The target was a secreted protein, or possibly one domain of it, with this sequence: MNLVDLVLTVCTLANPTSCRTEHLYFESHGSLVQCMMLAPAEIAKWSESHPALKIVRWKCVFPVRDREI

The starting design was an 87-residue minibinder: NKKKLYKKLIKLMLKIYKEILKELGIEVEYEDEEYDDDIEIDDNEAEQMLKVIEFFIKRLPNYKENKELQKLVSEFKRFFKKFKKAQ

Here is the predicted structure of the unmutated complex.
């Protein structure tokens, strides 16, 4: 199983310039498409759980697992 | 051909998601959501995309007032039909 990373940039509502990166990991069969299909629902759930924060950016990426030696 | 069709479907889906999230009070501020040209989808994945879009628009209270979202959904459905025929 491959992991896919839904990367969220979130900022506080009280201080919109105070932002951080959040990662939501999903098991996938090696496709970013599954992450993109799940993203709106996961973003909505995350936002509902964090009413003091807003999501300003999202992107599905493959995570960086290992550095090539 | 089919590769151009699923690239359009992905671009339309991302635009639709931006409007859906906006209706949910989540305003995305970045303008560039470029994904690699190597993303491929099959018929099942395209059907799932449509199902996700339809799930959200049924639950959006202001869908009837969002003309941009309605236009994007119509465009997605048009290209979805072409994608299914192209095999």
């Amino acid at each position: 199983m491959n992991l896919v990373d839904l990367v969220l940039t979130v900022c506080t509502l009280a201080n919109p310039t105070s932002c951080r990166t959040e990662h939501l990991y999903f098991e996938s069969h090696g496709s970013l498409v599954q992450c993109m299909m799940l993203a709106p629902a996961e973003i909505a759930k995350w936002s509902e759980s964090h009413p003091a924060l807003k999501i300003v950016r999202w992107k599905c990426v493959f995570p960086v697992r290992d550095r090539e030696i | 051909n089919k590769k151009k069709l699923y690239k359009k479907l992905i671009k339309l889906m991302l635009k639709i998601y931006k409007e859906i999230l906006k209706e949910l009070g989540i305003e995305v501020e970045y303008e560039d959501e470029e994904y690699d040209d190597d993303i491929e989808i099959d018929d099942n994945e395209a059907e799932q995309m449509l199902k996700v879009i339809e799930f959200f628009i049924k639950r959006l209270p202001n869908y009837k007032e969002n003309k941009e979202l309605q236009k994007l959904v119509s465009e997605f459905k048009r290209f979805f039909k072409k994608f299914k025929k192209a095999q």

The site on the target combined a largely nonpolar helical surface, including L32, V33, M36, M37, P40 and I43, with a strand running from K54 to V61. That strand offered backbone hydrogen bonds and the aromatic ring of W58, flanked by the basic R57 and K59. The binder covered the site with its first two helices and the long loop between them.

All structures and outcomes described here were computed rather than measured. Each variant was made from, and compared with, the best design up to that point, called the baseline.

## Variant 1: E29S+F56L

With E29S+F56L, the binder was predicted to bind less avidly. In the binder's loop, E29 had formed a backbone hydrogen bond with target V56, while F56 in helix 2 had rested on target P40 and A41. The variant could not be placed reliably on the target, so its contacts offered no explanation.

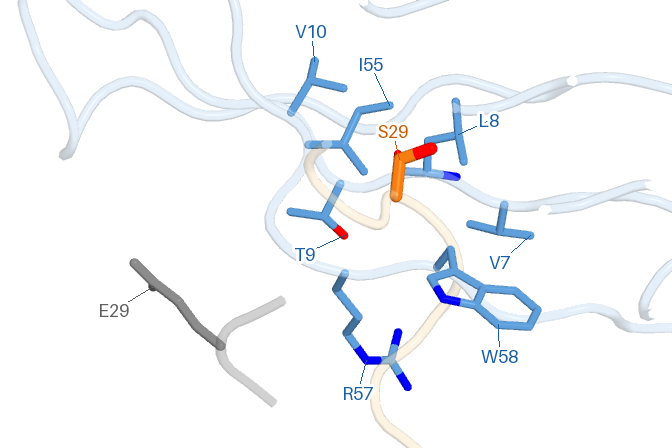
E29S, with the variant laid onto the earlier pose, showing the old side chain in gray, the new one in orange, and target residues including T9, I55, R57 and W58 in blue. In every panel, a dashed line is a polar contact in that particular model; the text follows the consensus of the predictions, so the two can differ.

## Variant 2: V28M+E45Y

The complex bearing V28M+E45Y was modelled as looser than the baseline. Binder V28 in the loop had fitted against target V56 and W58, and binder E45 in helix 2 against target V33. No dependable pose emerged. The longer methionine might have crowded the strand, but the pair could not establish this.

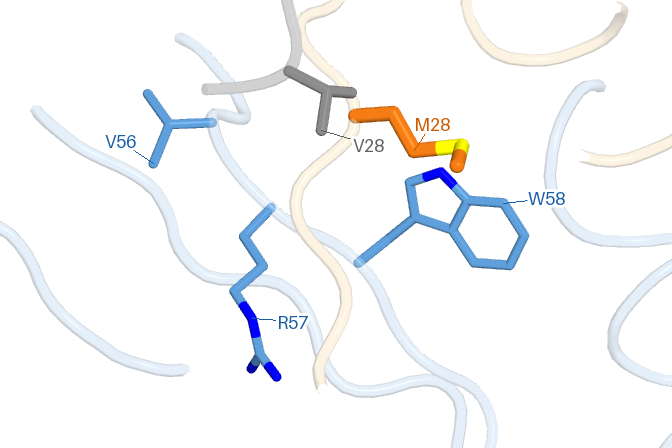
V28M, with the variant laid onto the earlier pose, beside target V56, R57 and W58.

## Variant 3: E45Y

With E45Y alone, computed target engagement was comparable to the baseline. The tyrosine left target V33 for S31, Q34 and M37. Elsewhere, binder E31 gained a salt bridge to target K59, while binder Y17 lost its hydrogen bond to target M36. The substitution was not kept, but its neutrality implicated V28M in the preceding loss.

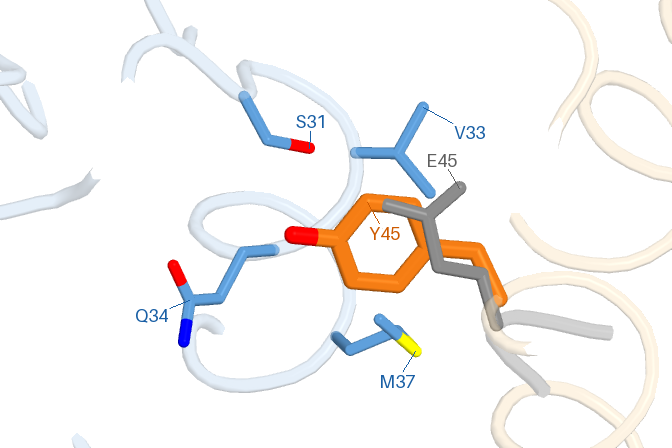
E45Y beside target S31, V33, Q34 and M37.

## Variant 4: I26L

Here I26L kept predicted binding steady. This loop residue retained target A44 and S47 but released I43, which binder V28 picked up along with target R57. The neighboring side chains apparently compensated for one another, and the starting design remained the baseline.

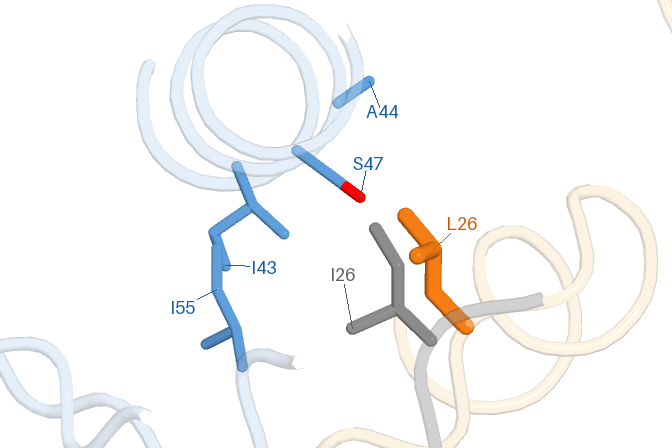
I26L beside target I43, A44, S47 and I55.

## Variant 5: E29D

With E29D, the binder was expected to hold the target less firmly, and its pose was uncertain. The charge was unchanged, and the original bond to target V56 had involved only backbone. Aspartate is poorly suited to extended strand geometry, so it may have disfavored that pairing.

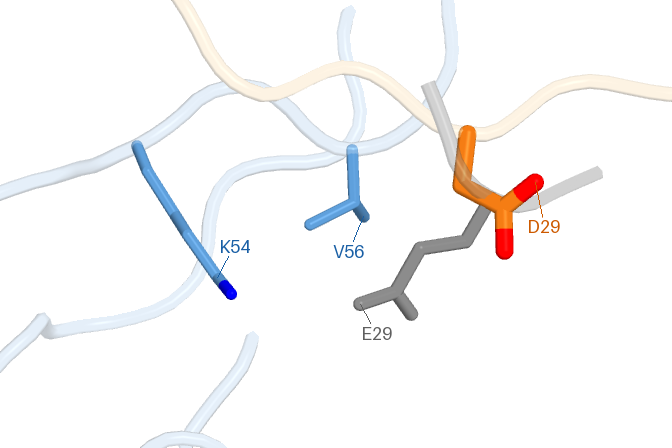
E29D, with the variant laid onto the earlier pose, beside target K54 and V56.

## Variant 6: Y17F+E29Q

The complex bearing Y17F+E29Q was predicted to be tighter, and this variant became the baseline. In helix 1, losing the hydroxyl removed a hydrogen bond to the backbone of target M36, and the ring shifted from target M36, P40 and W58 to M37 and P40. Binder Q29 extended its backbone pairing to target W58 as well as V56, and binder Y30 reached target M36. Fuller strand pairing was a plausible cause, although neither substitution was tested alone.

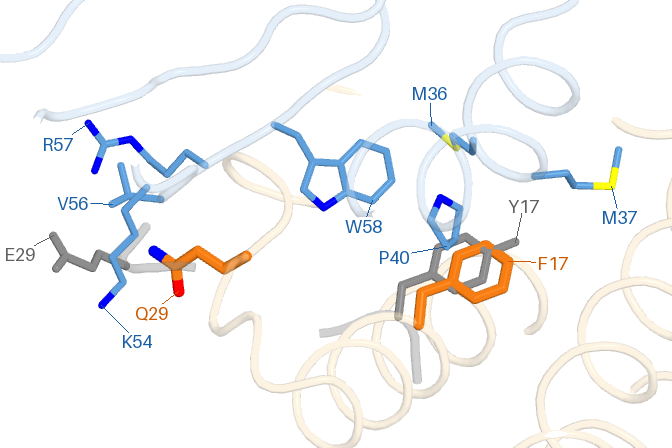
Y17F+E29Q among target M36, M37, P40, K54, V56, R57 and W58.

## Variant 7: F17L+F56S

With F17L+F56S, computed engagement fell far below the new baseline. Both binder rings had touched target P40, with F17 also covering target M37 and F56 target A41. No reliable pose was found. Shrinking both side chains, and making one polar, probably removed too much nonpolar surface around the proline.

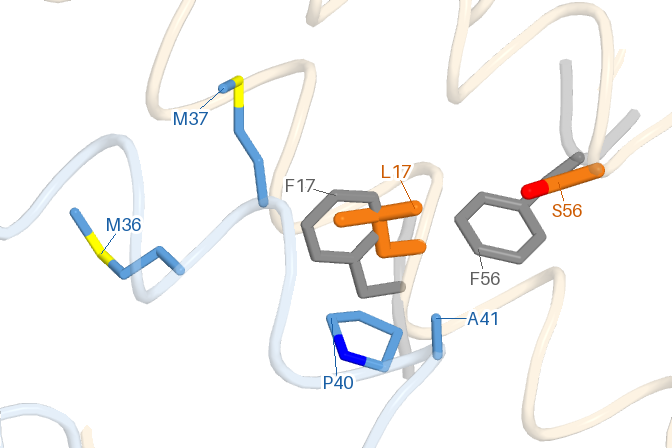
F17L+F56S beside target M36, M37, P40 and A41.

## Variant 8: Q29R

Here Q29R left predicted binding about the same, and glutamine was retained. Arginine preserved the backbone bonds to target V56 and W58 and lay against target R57. The added packing may have been offset by repulsion between the positive charges.

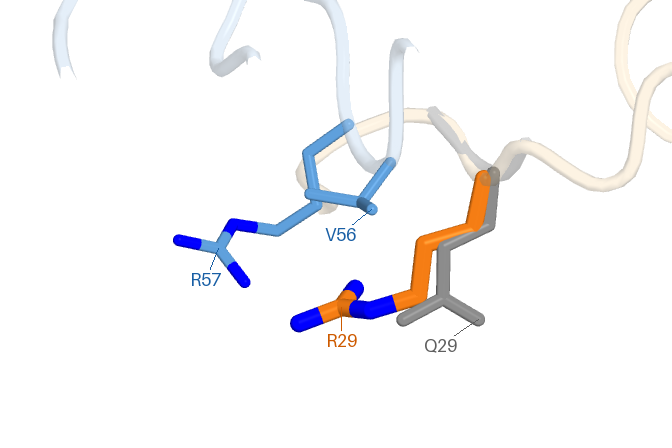
Q29R beside target V56 and R57.

## Variant 9: L14M+F56K

With L14M+F56K, the binder was modelled as binding less avidly. In helix 1, M14 kept target W58 and added M36, whereas binder K56 kept target P40 but lost A41. Binder Q29 also lost its backbone bond to target W58, although binder Y35 gained contacts with target K59 and C60. Either the reduced pairing or a charge on a nonpolar patch could have been responsible.

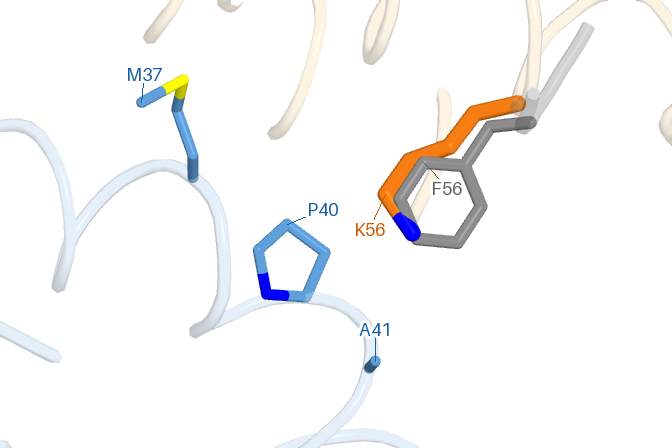
F56K beside target M37, P40 and A41.

## Variant 10: F56L

The complex bearing F56L was predicted to differ little from the baseline, which stayed in place. Leucine gave up target A41 but still covered P40, so an aromatic ring seemed dispensable here. This cast suspicion on E29S in variant 1, although that comparison had used a different baseline.

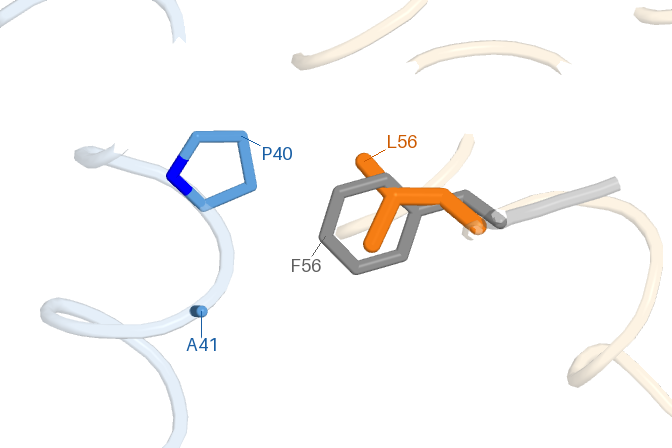
F56L beside target P40 and A41.

## Variant 11: L14V

The computed effect of L14V was reduced engagement. Leucine had reached from helix 1 to target W58, whereas valine only grazed target M36. Binder Y30 also lost contact with target K59. Valine was probably too short to reach the tryptophan, and its branching near the backbone is less favorable in a helix.

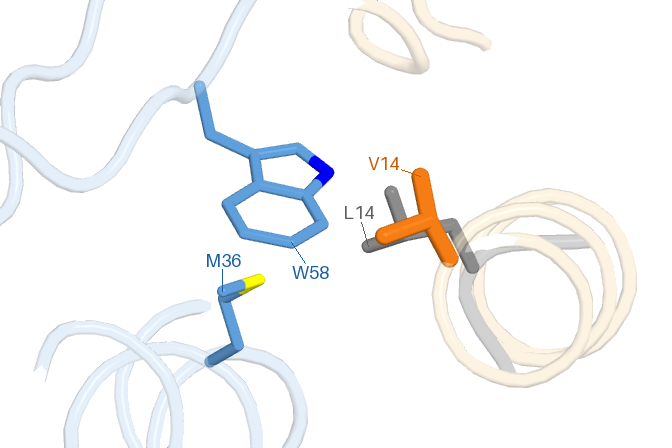
L14V beside target M36 and W58.

## Variant 12: F17L+Y30E

Here F17L+Y30E lowered predicted binding. Binder L17 still found nonpolar partners in target M36, P40 and W58, but E30 in the loop kept none of the tyrosine's contacts with target M36, W58 and K59. The flanking binder residues Q29 and E31 both lost backbone bonds to target W58. This suggested that the Y30 ring had supported the strand pairing, although its contribution was not isolated.

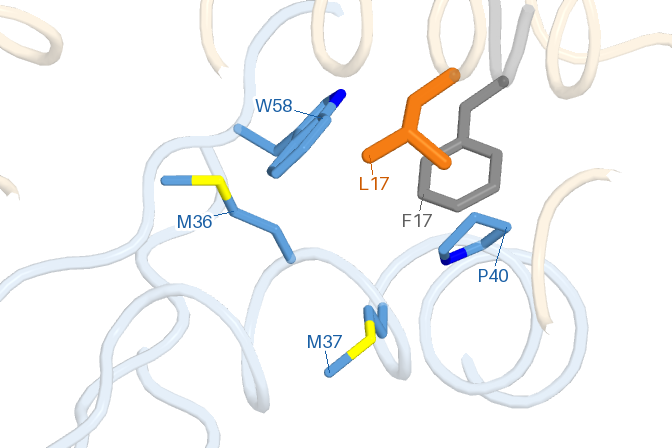
F17L beside target M36, M37, P40 and W58.

## Variant 13: L21F

With L21F, the binder was expected to bind more weakly. This helix 1 position kept target P40 and I43 and added W58. However, binder V28 lost target V56, binder Q29 lost its bond to target W58, and binder Y30 left target M36. The larger ring seemed to displace the loop, at a cost that new contacts from binder Y35 did not repay.

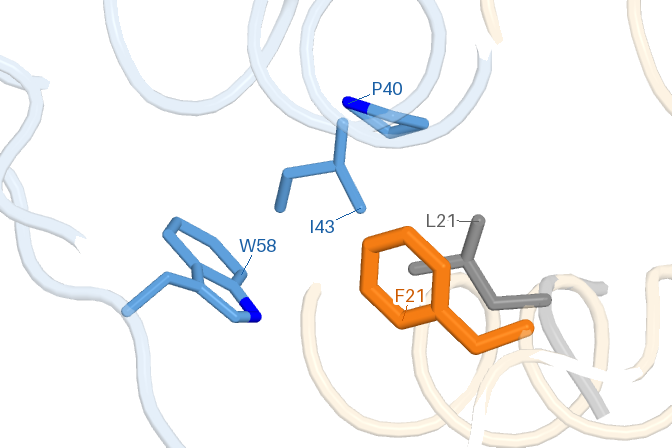
L21F beside target P40, I43 and W58.

## Variant 14: E33S

The complex bearing E33S was modelled as tighter, and the substitution joined Y17F+E29Q in the baseline. The loop glutamate had made no lasting contact, and serine only brushed target K59, C60 and V61. Nearby, binder E31 gained a salt bridge to target R57, and binder Y35 settled against target L32 and V61. The benefit was probably indirect, with the small, neutral residue letting its neighbors fit more closely.

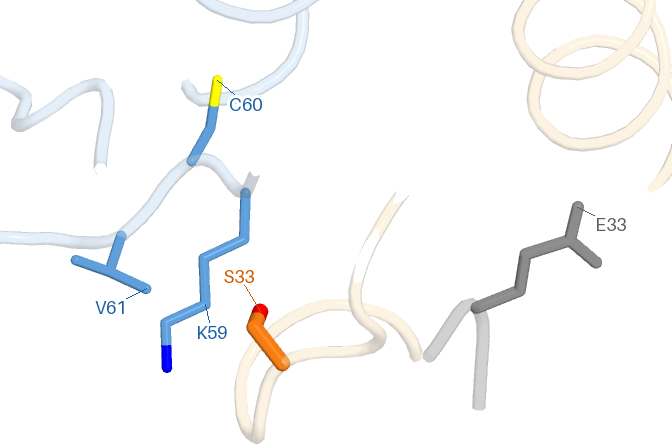
E33S, with the old binder laid onto the new pose, beside target K59, C60 and V61.

## Variant 15: D32G

With D32G, computed engagement was comparable to the baseline, and aspartate was retained. This loop position had only skimmed target K59, and glycine made similarly faint contact with target W58 and K59. The salt bridge from binder E31 to target R57 disappeared, suggesting that it alone had not explained the benefit of E33S.

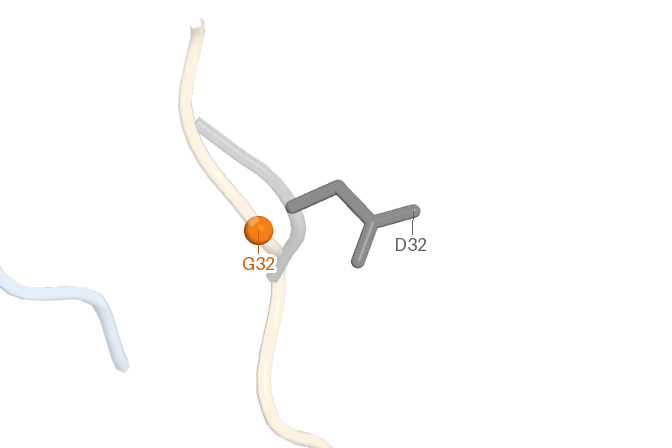
D32G, with no target residue close enough to be drawn.

## Variant 16: I39P

Here I39P held predicted binding roughly level and was not adopted. Proline gave up this loop position's contacts with target L32 and M36. Other contacts rearranged, perhaps in compensation: binder I10, L14 and E34 met target V33, M36 and K59, respectively.

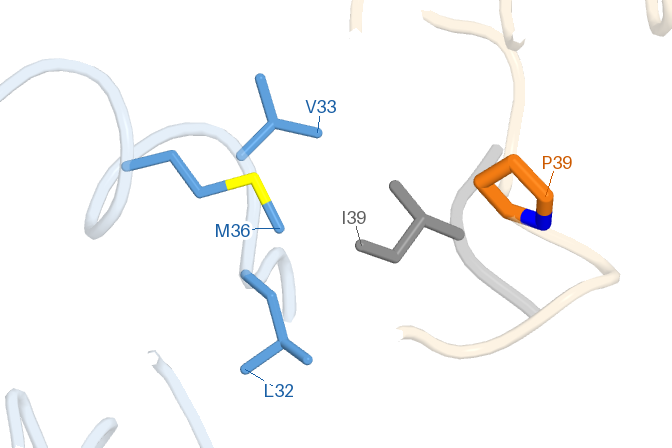
I39P beside target L32, V33 and M36.

## Variant 17: S33M+D36F

With S33M+D36F, the binder was predicted to bind less avidly. In the loop, F36 lay against target M36, which aspartate had scarcely reached, but binder M33 found no steady partner. The contacts that binder E31 and Y35 had gained with E33S were lost. This fitted a preference for a small residue at position 33, although D36F could also have contributed.

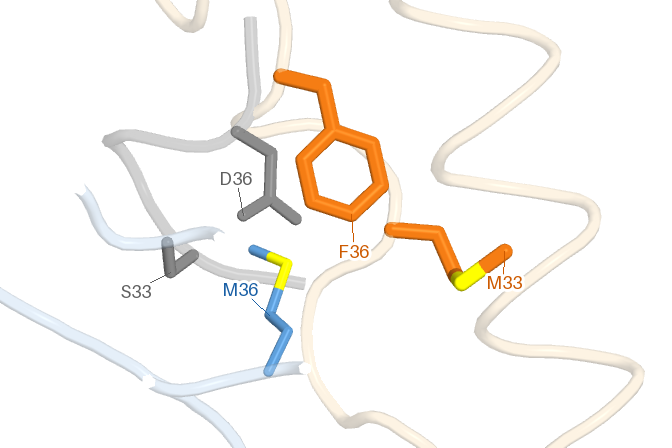
S33M+D36F, with the old binder laid onto the new pose, beside target M36.

## Variant 18: D38Y+F56H

The complex bearing D38Y+F56H was computed to be tighter, and both substitutions were kept. Loop position 38 made no sustained target contact before or after, and binder H56 touched target P40 and A41 more lightly than phenylalanine had. The contacts did not explain the gain, and neither substitution could be credited alone.

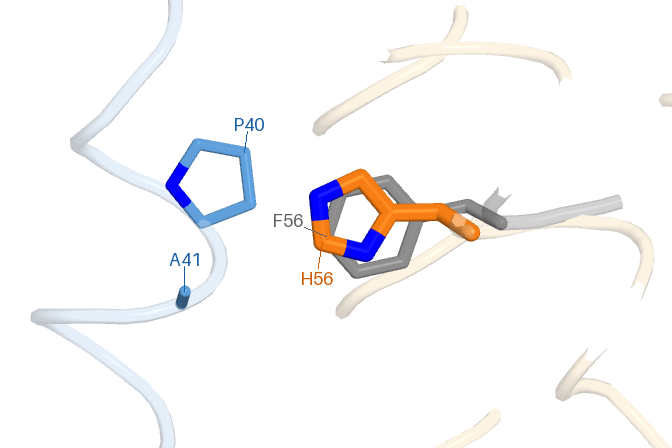
F56H beside target P40 and A41.

## The resulting design

The best design carried Y17F+E29Q+E33S+D38Y+F56H. Its interface was modelled with confidence, and its predicted binding was far better than that of the starting design.

Its sequence was: NKKKLYKKLIKLMLKIFKEILKELGIEVQYEDSEYDDYIEIDDNEAEQMLKVIEFHIKRLPNYKENKELQKLVSEFKRFFKKFKKAQ

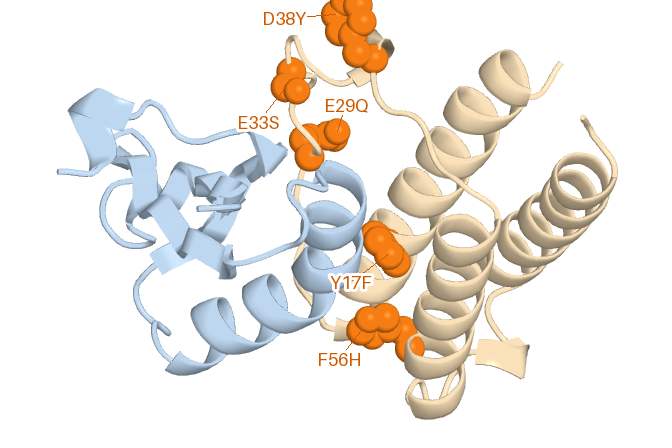
The whole final complex, with the target in pale blue, the binder in pale orange, and the side chains that differ from the start as orange spheres.

## What the target wanted from a binder

The predictions favored nonpolar coverage of target M36, M37, P40, I43 and W58, supplied by binder M13, L14, F17 and L21, with M49 and V52 from helix 2. Size mattered: leucine was preferred to the shorter valine at position 14 and to the bulkier phenylalanine at 21.

They also favored a binder loop paired with the target strand. Binder Q29 and E31 provided the backbone bonds, V28 and the aromatic Y30 supplied packing, and the acidic E31 complemented target R57 and K59. Long polar side chains such as glutamine or arginine suited position 29. A small serine suited 33, apparently helping binder Y35 reach target L32 and V61. Binder positions 26, 32, 39 and 45 tolerated the single substitutions tried, and 56 accepted leucine or, alongside D38Y, histidine.

The predictions argued against aspartate at binder position 29. Less certainly, because they were tested only in pairs, they disfavored methionine at 28 or 33, serine at 29, glutamate at 30 and lysine at 56. Shrinking 17 and 56 together was especially costly, and added packing brought no predicted benefit when it came with a loss of backbone pairing to target W58.